# Fitting a nanobody to a DUF1330 domain-containing protein

The site on this DUF1330 domain-containing protein, from unclassified Paracoccaceae, posed a mixed chemical problem. An alanine-rich helix offered little to grip, while the glutamine, tyrosine and arginines nearby had polar groups that are costly to bury without partners.

Target sequence: MSKVVCIVTYKEITDQAKLAAYAAMAPATVEKYGGQFLARGYPVALRESGQQERTVVGIWESIDVALQWYESPEYKECLEVLGDGALHDIKFLDHI

Starting nanobody: QVQLVESGGGLVQAGDSLRLSCAASGRTVNFWLMGWFRQAPGKERERVASILVPGDKTDYADSVKGRFTISRDNAKRTLYLQMNTLKPEDTAVYYCAAWDDYDNIYWGQGTQVTVSS

Predicted complex (target, then binder):
Amino acid sequence: MSKVVCIVTYKEITDQAKLAAYAAMAPATVEKYGGQFLARGYPVALRESGQQERTVVGIWESIDVALQWYESPEYKECLEVLGDGALHDIKFLDHI
Amino acid sequence: QVQLVESGGGLVQAGDSLRLSCAASGRTVNFWLMGWFRQAPGKERERVASILVPGDKTDYADSVKGRFTISRDNAKRTLYLQMNTLKPEDTAVYYCAAWDDYDNIYWGQGTQVTVSS
């Protein structure tokens, strides 16, 4: 199985306290389930229709491992804490 | 070795205004979120106001909406809290906080605000 890249953008931040609480918890769950961060932050440059949105890029050994993380009890707790504080856009792509 | 240092606290009368400042110094890191928190004796620390660094979108606790204004000056690496129409229940130690891209949280030492009736 190929490695998988997970790309998360943070859309429509409406509750900064919920987002901050999520951010304090979520990175540890990524590491616990074997994910590795490749990039985190706001864009350093934008082109075309690029949006100034916080973006996180991680890599996993396989889609099965990535989904094990996403569906884990630990990450589900993070999603409950986030609630409606921000809208996530999450994509998983095969690594080339 | 990022340091946040608050200033501008003090003793004032109900109805008065104060402006708090929080200067960031030391190693340059990107902050994505900054905020003011407060803690009264015997209470948990609570968020007062916060600001997303890109775009300066603000968010306020209900208890301070319309009275407090958070702002920042990127060139000076300084966060501000303008506190108008102060009430005795605003009495607390006020803390500055900032989050870097790795979600490390940096806290200032706090500045006391005391509002007498």

Every structure and effect on binding came from a prediction model's assessment of the interface, with nothing measured. Numbering is sequential along each chain rather than by an antibody scheme, and all substitutions were in the binder.

At the start, the binder's CDR1 loop lay against the helix, CDR2 surrounded target Gln16, and CDR3 reached target Arg40 and Arg54.

## Leu33Val/Trp99Tyr/Asp101Trp

This mutant came out behind the starting design in the prediction. Val33 lost leucine's contacts with target Gln16 and Ala20, while Tyr99 spread further along the helix. Trp101 kept the backbone hydrogen bond to target Arg54 but gave up the salt bridge. The losses probably outweighed the new packing.

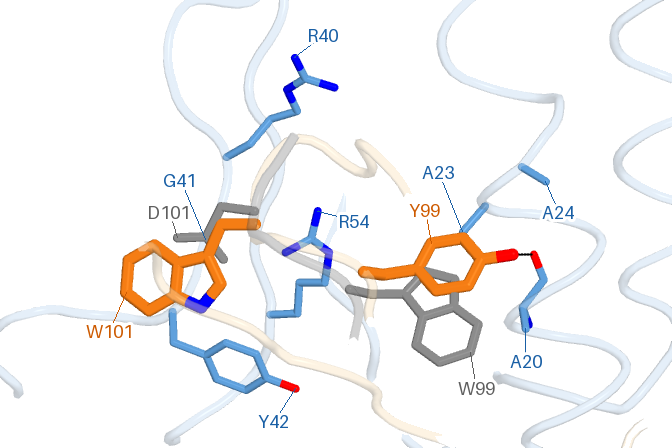
Asp101Trp and Trp99Tyr near target Ala20, Tyr42 and Arg54, with old side chains gray, new ones orange and target residues blue. Dashes in these pictures mark polar contacts in a single prediction; the text follows the consensus of the predictions, so the two can differ.

## Leu52Val/Asp101Leu

Predicted affinity fell sharply, and the nanobody could not be placed reliably. Leu52 had rested against target Ile13 and Gln16, and Asp101 had paired with target Arg54. Shorter reach, lost charge or both may have been responsible.

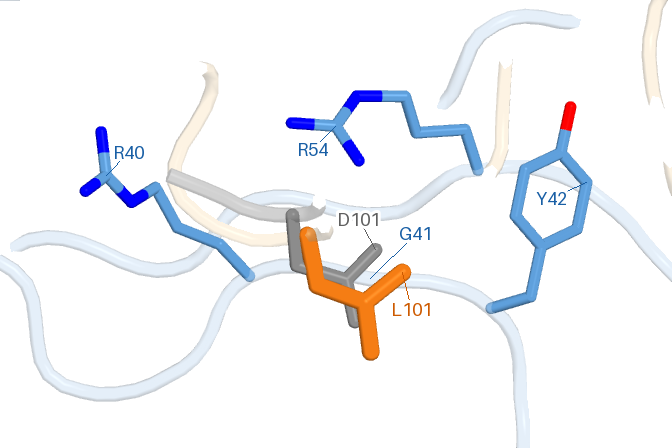
Asp101Leu beside target Arg40, Tyr42 and Arg54.

## Leu52Phe/Tyr102Met

The modelled interface deteriorated badly, leaving no dependable binding geometry. Phenylalanine brought a rigid ring where leucine had fitted against target Ile13, and methionine replaced the ring lying on target Arg40. Their effects could not be separated.

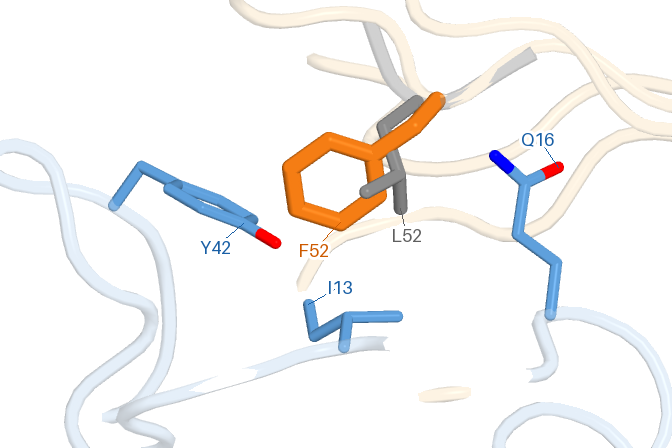
Leu52Phe with target Ile13, Gln16 and Tyr42.

## Leu52Ser/Lys57Thr

This mutant was expected to be a much weaker binder, and its placement was uncertain. Small, polar serine was probably a poor replacement for leucine against target Ile13, whose backbone had also hydrogen-bonded to binder Lys57.

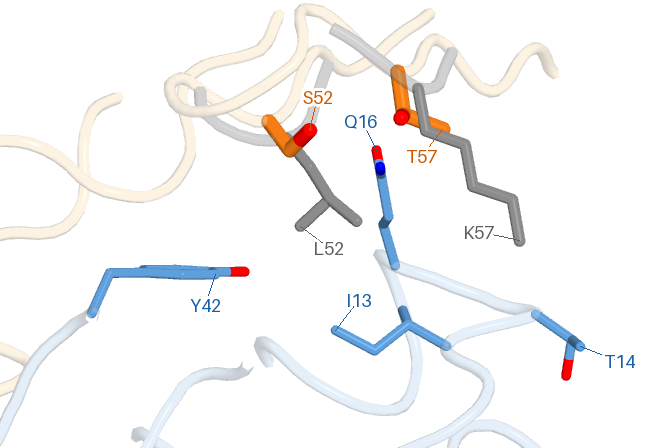
Leu52Ser and Lys57Thr near target Ile13, Thr14 and Gln16.

## Lys57Tyr/Tyr102Met/Asp103Trp

The prediction put this mutant far behind, without a trustworthy complex. Asp103 had formed a salt bridge with target Arg54, which bulky, neutral tryptophan could not reproduce. The other substitutions may also have disturbed contacts at target Ile13 and Arg40.

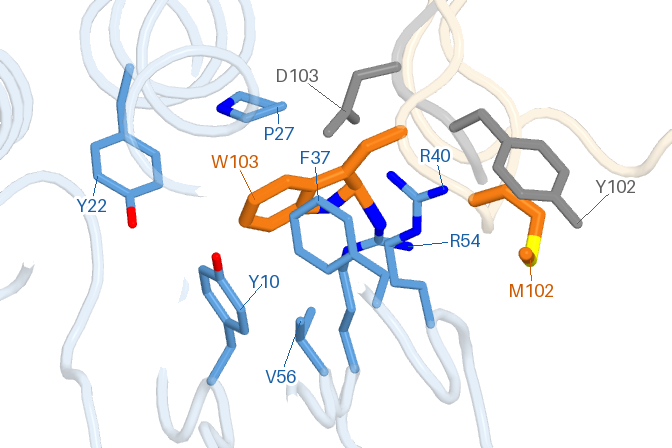
Asp103Trp and Tyr102Met near target Pro27, Arg40 and Arg54.

## Leu52Phe/Asn104Glu

Predicted affinity fell steeply, and no reliable arrangement emerged. Asn104 had made no lasting target contact, so suspicion fell on replacing Leu52 beside target Ile13 and Gln16, although the added charge could have contributed.

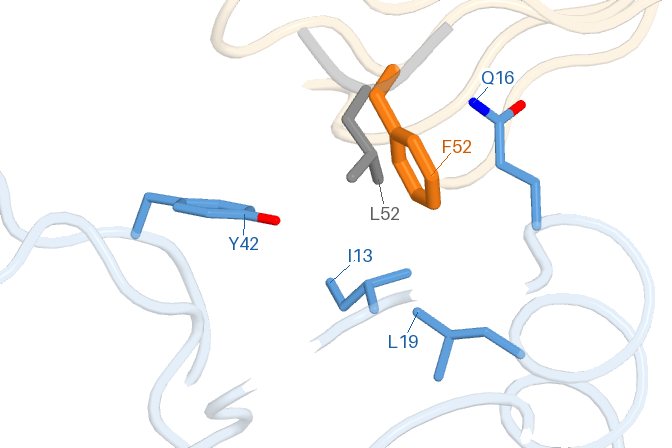
Leu52Phe among target Ile13, Gln16, Leu19 and Tyr42.

## Leu33Arg/Asp59Pro

Here the modelled interface deteriorated severely, and the binding orientation became unclear. Arginine put a charge where leucine had covered target Gln16 and Ala20. Proline could not reproduce Asp59's hydrogen bond to the target Gln16 backbone, and may have strained the binder.

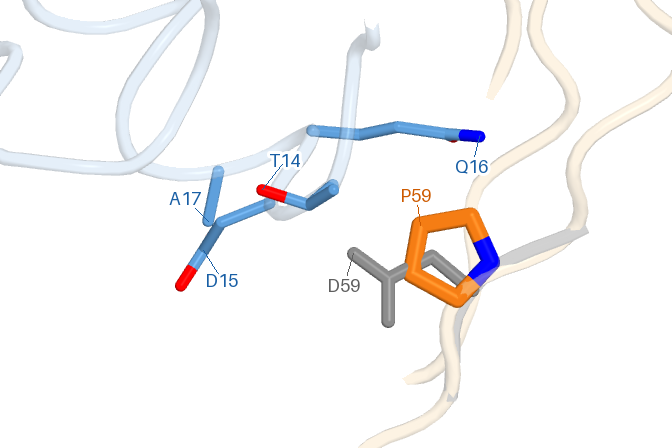
Asp59Pro, laid onto the earlier design's pose, near target Asp15, Gln16 and Ala17.

## Leu52Met/Pro54Leu

This pair was expected to give a weaker binder. Met52 retained leucine's partners, and Leu54 reached target Gln52 as well as Tyr42. However, binder Trp32 lost contact with target Ala23 and Arg54, and binder Leu33 with target Ala20, suggesting that the longer side chains displaced CDR1.

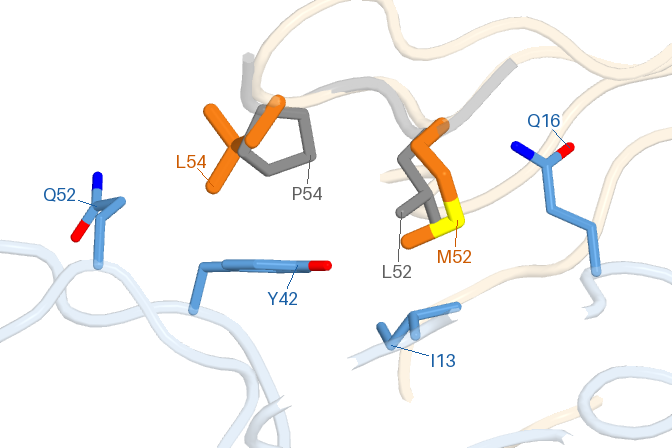
Leu52Met and Pro54Leu with target Ile13, Gln16, Tyr42 and Gln52.

## Thr58Leu/Asp103Leu

The mutant came out far behind in the prediction and lacked a convincing docked position. Thr58 had only grazed target Gln16, so removing Asp103's salt bridge to target Arg54 seemed the likelier cause.

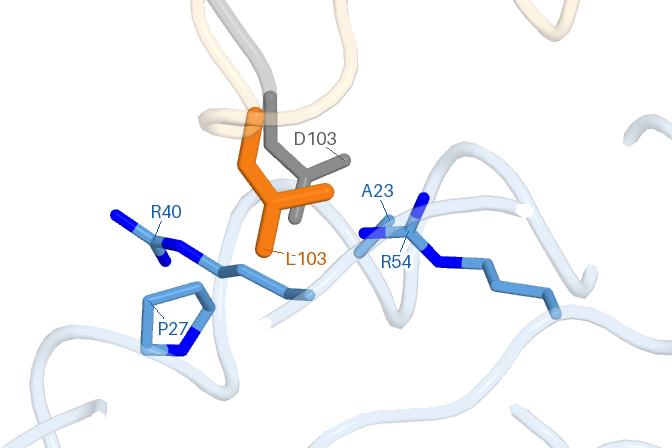
Asp103Leu near target Ala23, Pro27, Arg40 and Arg54.

## Pro54Gly/Lys57Val

Predicted affinity fell. Gly54 lost proline's contact with target Tyr42, though binder Val53 gained one. Val57 kept the backbone hydrogen bond to target Gln16 but lost the bond to target Ile13. CDR1 also shed packing on the helix, perhaps because glycine loosened the neighbouring loop.

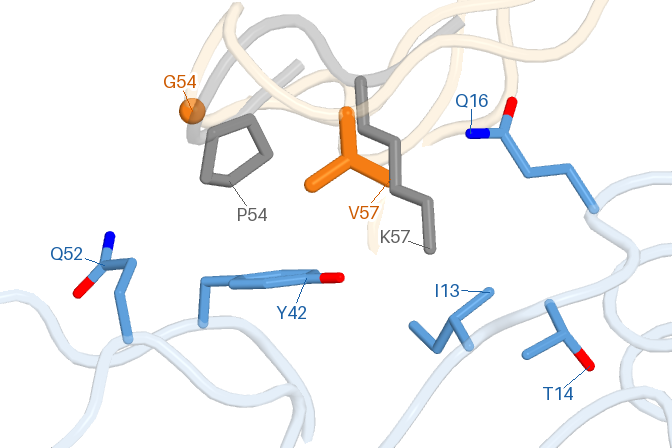
Lys57Val and Pro54Gly near target Ile13, Gln16 and Tyr42.

## Leu33Phe/Asp59Arg

The modelled interface deteriorated. Phe33 kept leucine's partners, and CDR3 gained contacts with target Ala20 and Ala24. Arg59 removed a like-charge pairing with target Asp15 but forfeited the hydrogen bond to the target Gln16 backbone, while binder Lys57 lost its bond to target Ile13. Those bonds may have mattered more than the repulsion.

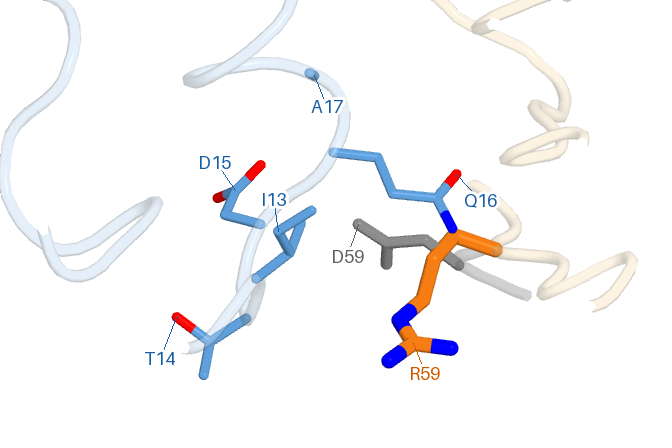
Asp59Arg beside target Ile13, Asp15 and Gln16.

## Asn30Ser/Leu33Tyr/Lys57Ser

Predicted affinity rose, and this mutant became the working design. Tyr33 covered target Gln16 and Ala20 as leucine had, Ser57 kept the backbone bond to target Gln16 without lysine's bond to target Ile13, and position 30 stayed off the interface. Binder Trp99 gained a hydrogen bond to the target Ala20 backbone, and binder Ile105 reached target Ala24. Both gains had also accompanied Phe33, suggesting that an aromatic ring there helped seat CDR3.

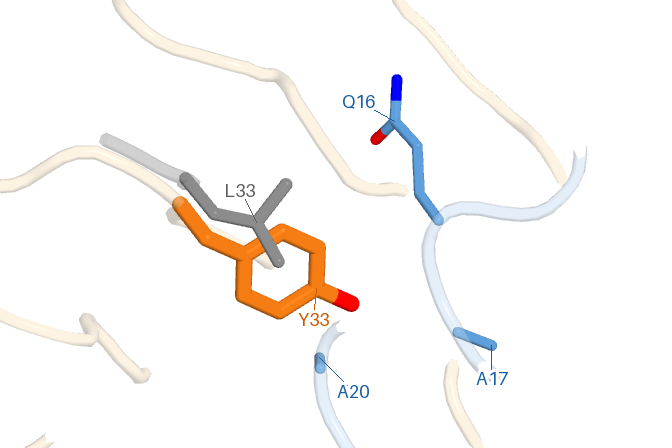
Leu33Tyr with target Gln16, Ala17 and Ala20.

## Trp32Gly/Asp59Asn

Against the new working design, this mutant was expected to bind far more weakly, and its position was unresolved. Trp32 had spanned target Leu19, Ala23, Tyr42 and Arg54. Deleting that ring probably cost more than the conservative change beside target Gln16.

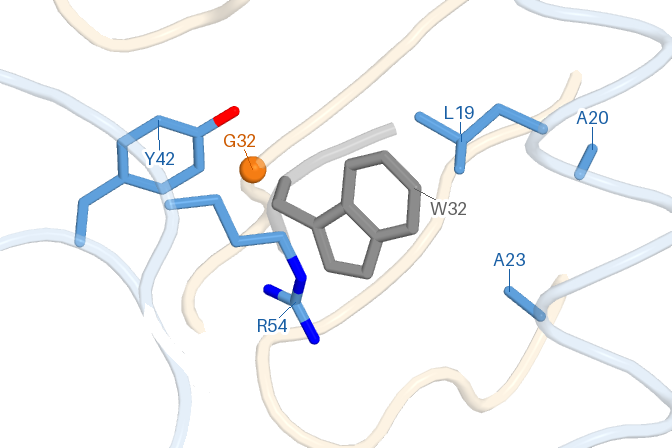
Trp32Gly among target Leu19, Ala23, Tyr42 and Arg54.

## Ser57Gly/Asp101Glu/Tyr102Trp

Predicted affinity fell a long way. Gly57 preserved the backbone bond to target Gln16, and Glu101 still paired with target Arg54, though without aspartate's backbone bond to it. Trp102 only brushed target Arg40, which tyrosine had held, and binder Asp103 lost its salt bridge. The larger side chains apparently shifted CDR3, even with charge conserved.

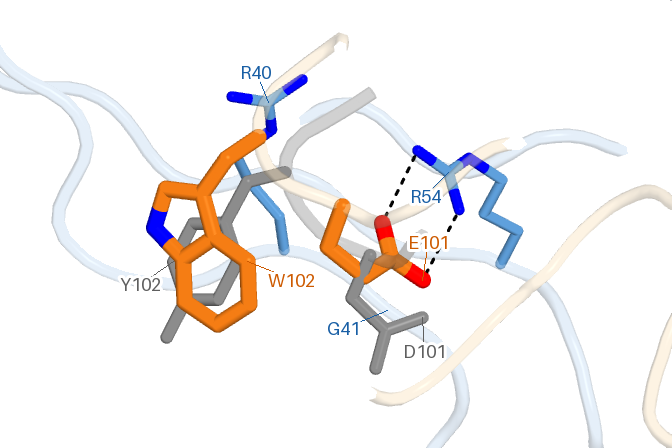
Asp101Glu and Tyr102Trp beside target Arg40, Gly41 and Arg54.

## Tyr33Phe/Tyr102Glu

This mutant came out ahead in the prediction, and both substitutions were carried forward. The contacts did not explain the gain: Phe33 still met target Gln16 and Ala20, and Glu102 kept the packing and backbone bond at target Arg40. Negative charge near that arginine may have helped, although no salt bridge to it appeared.

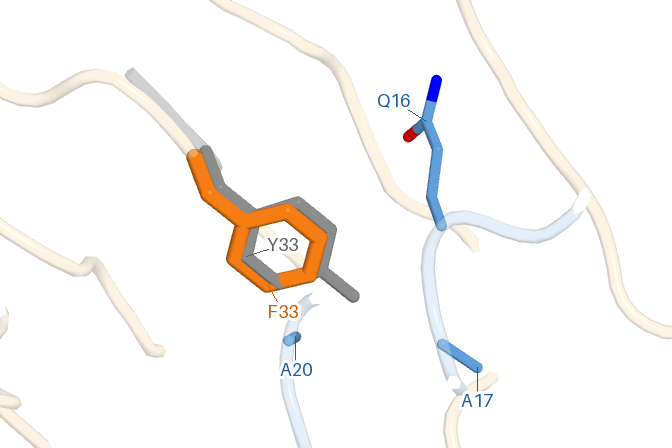
Tyr33Phe with target Gln16, Ala17 and Ala20.

## Pro54Val/Trp99Leu

The modelled interface improved, and the pair entered the working design. Val54 kept contact with target Tyr42 and added target Gln52, without the CDR1 losses seen with Leu52Met/Pro54Leu. Leu99 gave up tryptophan's hydrogen bond but lay across target Ala24 as well as Ala20. Branched aliphatic side chains plausibly suited both patches.

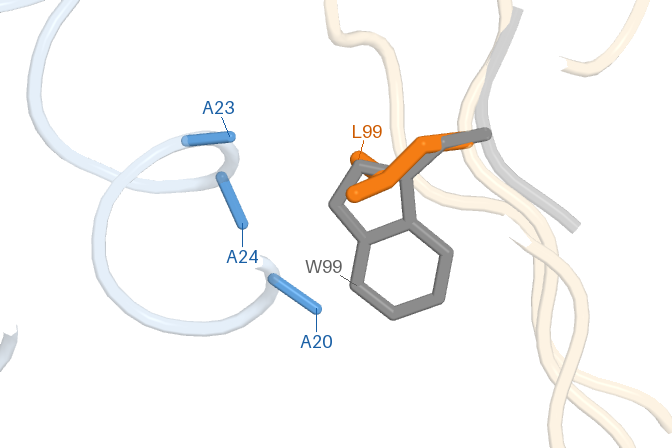
Trp99Leu against target Ala20, Ala23 and Ala24.

## Leu52His/Val54Ala/Asp103Leu

A far weaker binder was predicted, with no credible placement. Histidine put polarity beside target Ile13, alanine shortened the side chain at target Tyr42, and leucine removed a charged partner of target Arg54. Any of these could have contributed.

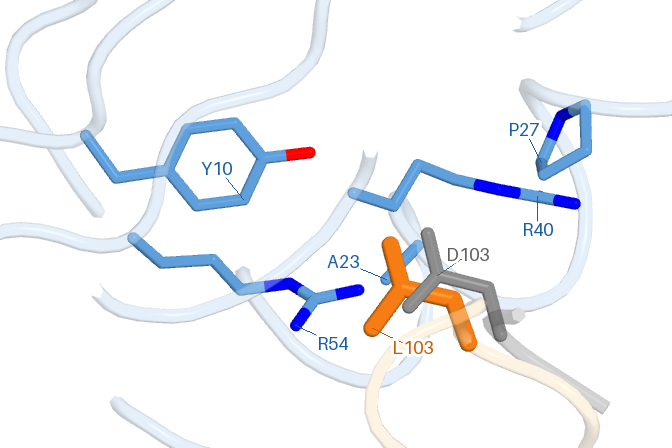
Asp103Leu, laid onto the earlier design's pose, near target Ala23, Pro27 and Arg54.

## Trp32Ile/Thr58Ile/Asp59Ile

Predicted affinity fell heavily, and the complex was poorly defined. Isoleucine probably could not match Trp32's span from target Leu19 to Arg54, and it lacked Asp59's polar group for the target Gln16 backbone. Thr58 had offered little contact to lose.

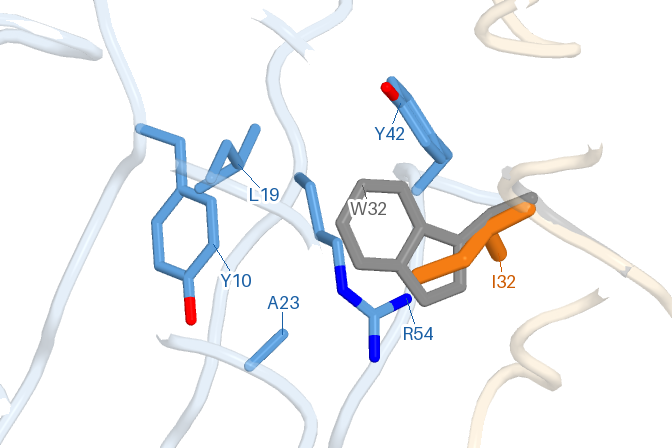
Trp32Ile, laid onto the earlier design's pose, among target Leu19, Ala23, Tyr42 and Arg54.

## Leu52Phe/Glu102Tyr

The mutant came out behind in the prediction. Phe52 added target Leu19 to leucine's partners, and binder Arg47 gained a salt bridge with target Asp15. Tyr102 kept the backbone bond to target Arg40 but lost the packing. Crowding at 52 or lost charge at 102 may have outweighed the additions.

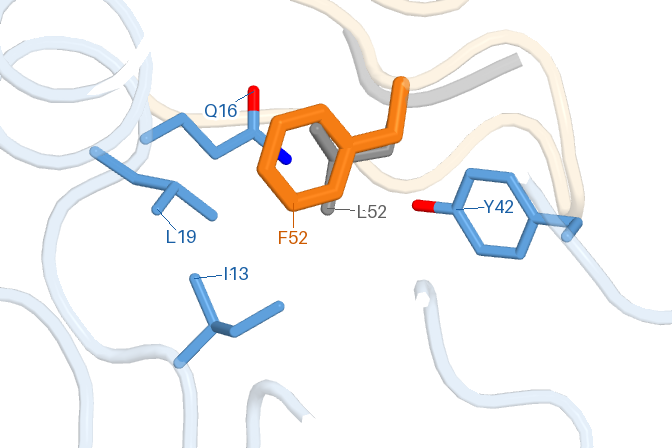
Leu52Phe beside target Ile13, Gln16, Leu19 and Tyr42.

## The final design

The best design carried Asn30Ser/Leu33Phe/Pro54Val/Lys57Ser/Trp99Leu/Tyr102Glu. It came out far ahead of the start in the prediction, with a confidently modelled interface.

Final sequence: QVQLVESGGGLVQAGDSLRLSCAASGRTVSFWFMGWFRQAPGKERERVASILVVGDSTDYADSVKGRFTISRDNAKRTLYLQMNTLKPEDTAVYYCAALDDEDNIYWGQGTQVTVSS

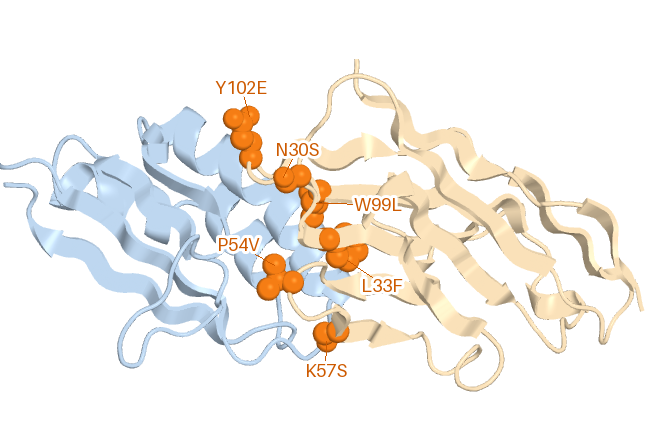
The whole final complex, with the target pale blue, the binder pale orange and side chains that differ from the start as orange spheres.

## What the predictions favored

Substitutions were always made together, so preferences at single positions remained inferences. The predictions favored a hydrophobic centre, with binder Trp32 bridging the target's helix and Tyr42, and binder Leu52 against target Ile13. Around it, they favored an aromatic ring at binder position 33 and medium-sized aliphatic side chains at 54 and 99.

They also favored polar partners on either side. Binder Ser50, Ser57, Asp59 and the Ile51 backbone hydrogen-bonded to target Gln16. Binder Asp101 and Asp103 paired with target Arg54, with binder Glu102 against target Arg40.

Every mutant that replaced binder Trp32, Leu52, Asp59, Asp101 or Asp103 came out behind in the prediction. The computed results argued against shrinking the central tryptophan, reshaping Leu52, removing the acid at 59, and neutralizing or lengthening the aspartates facing target Arg54.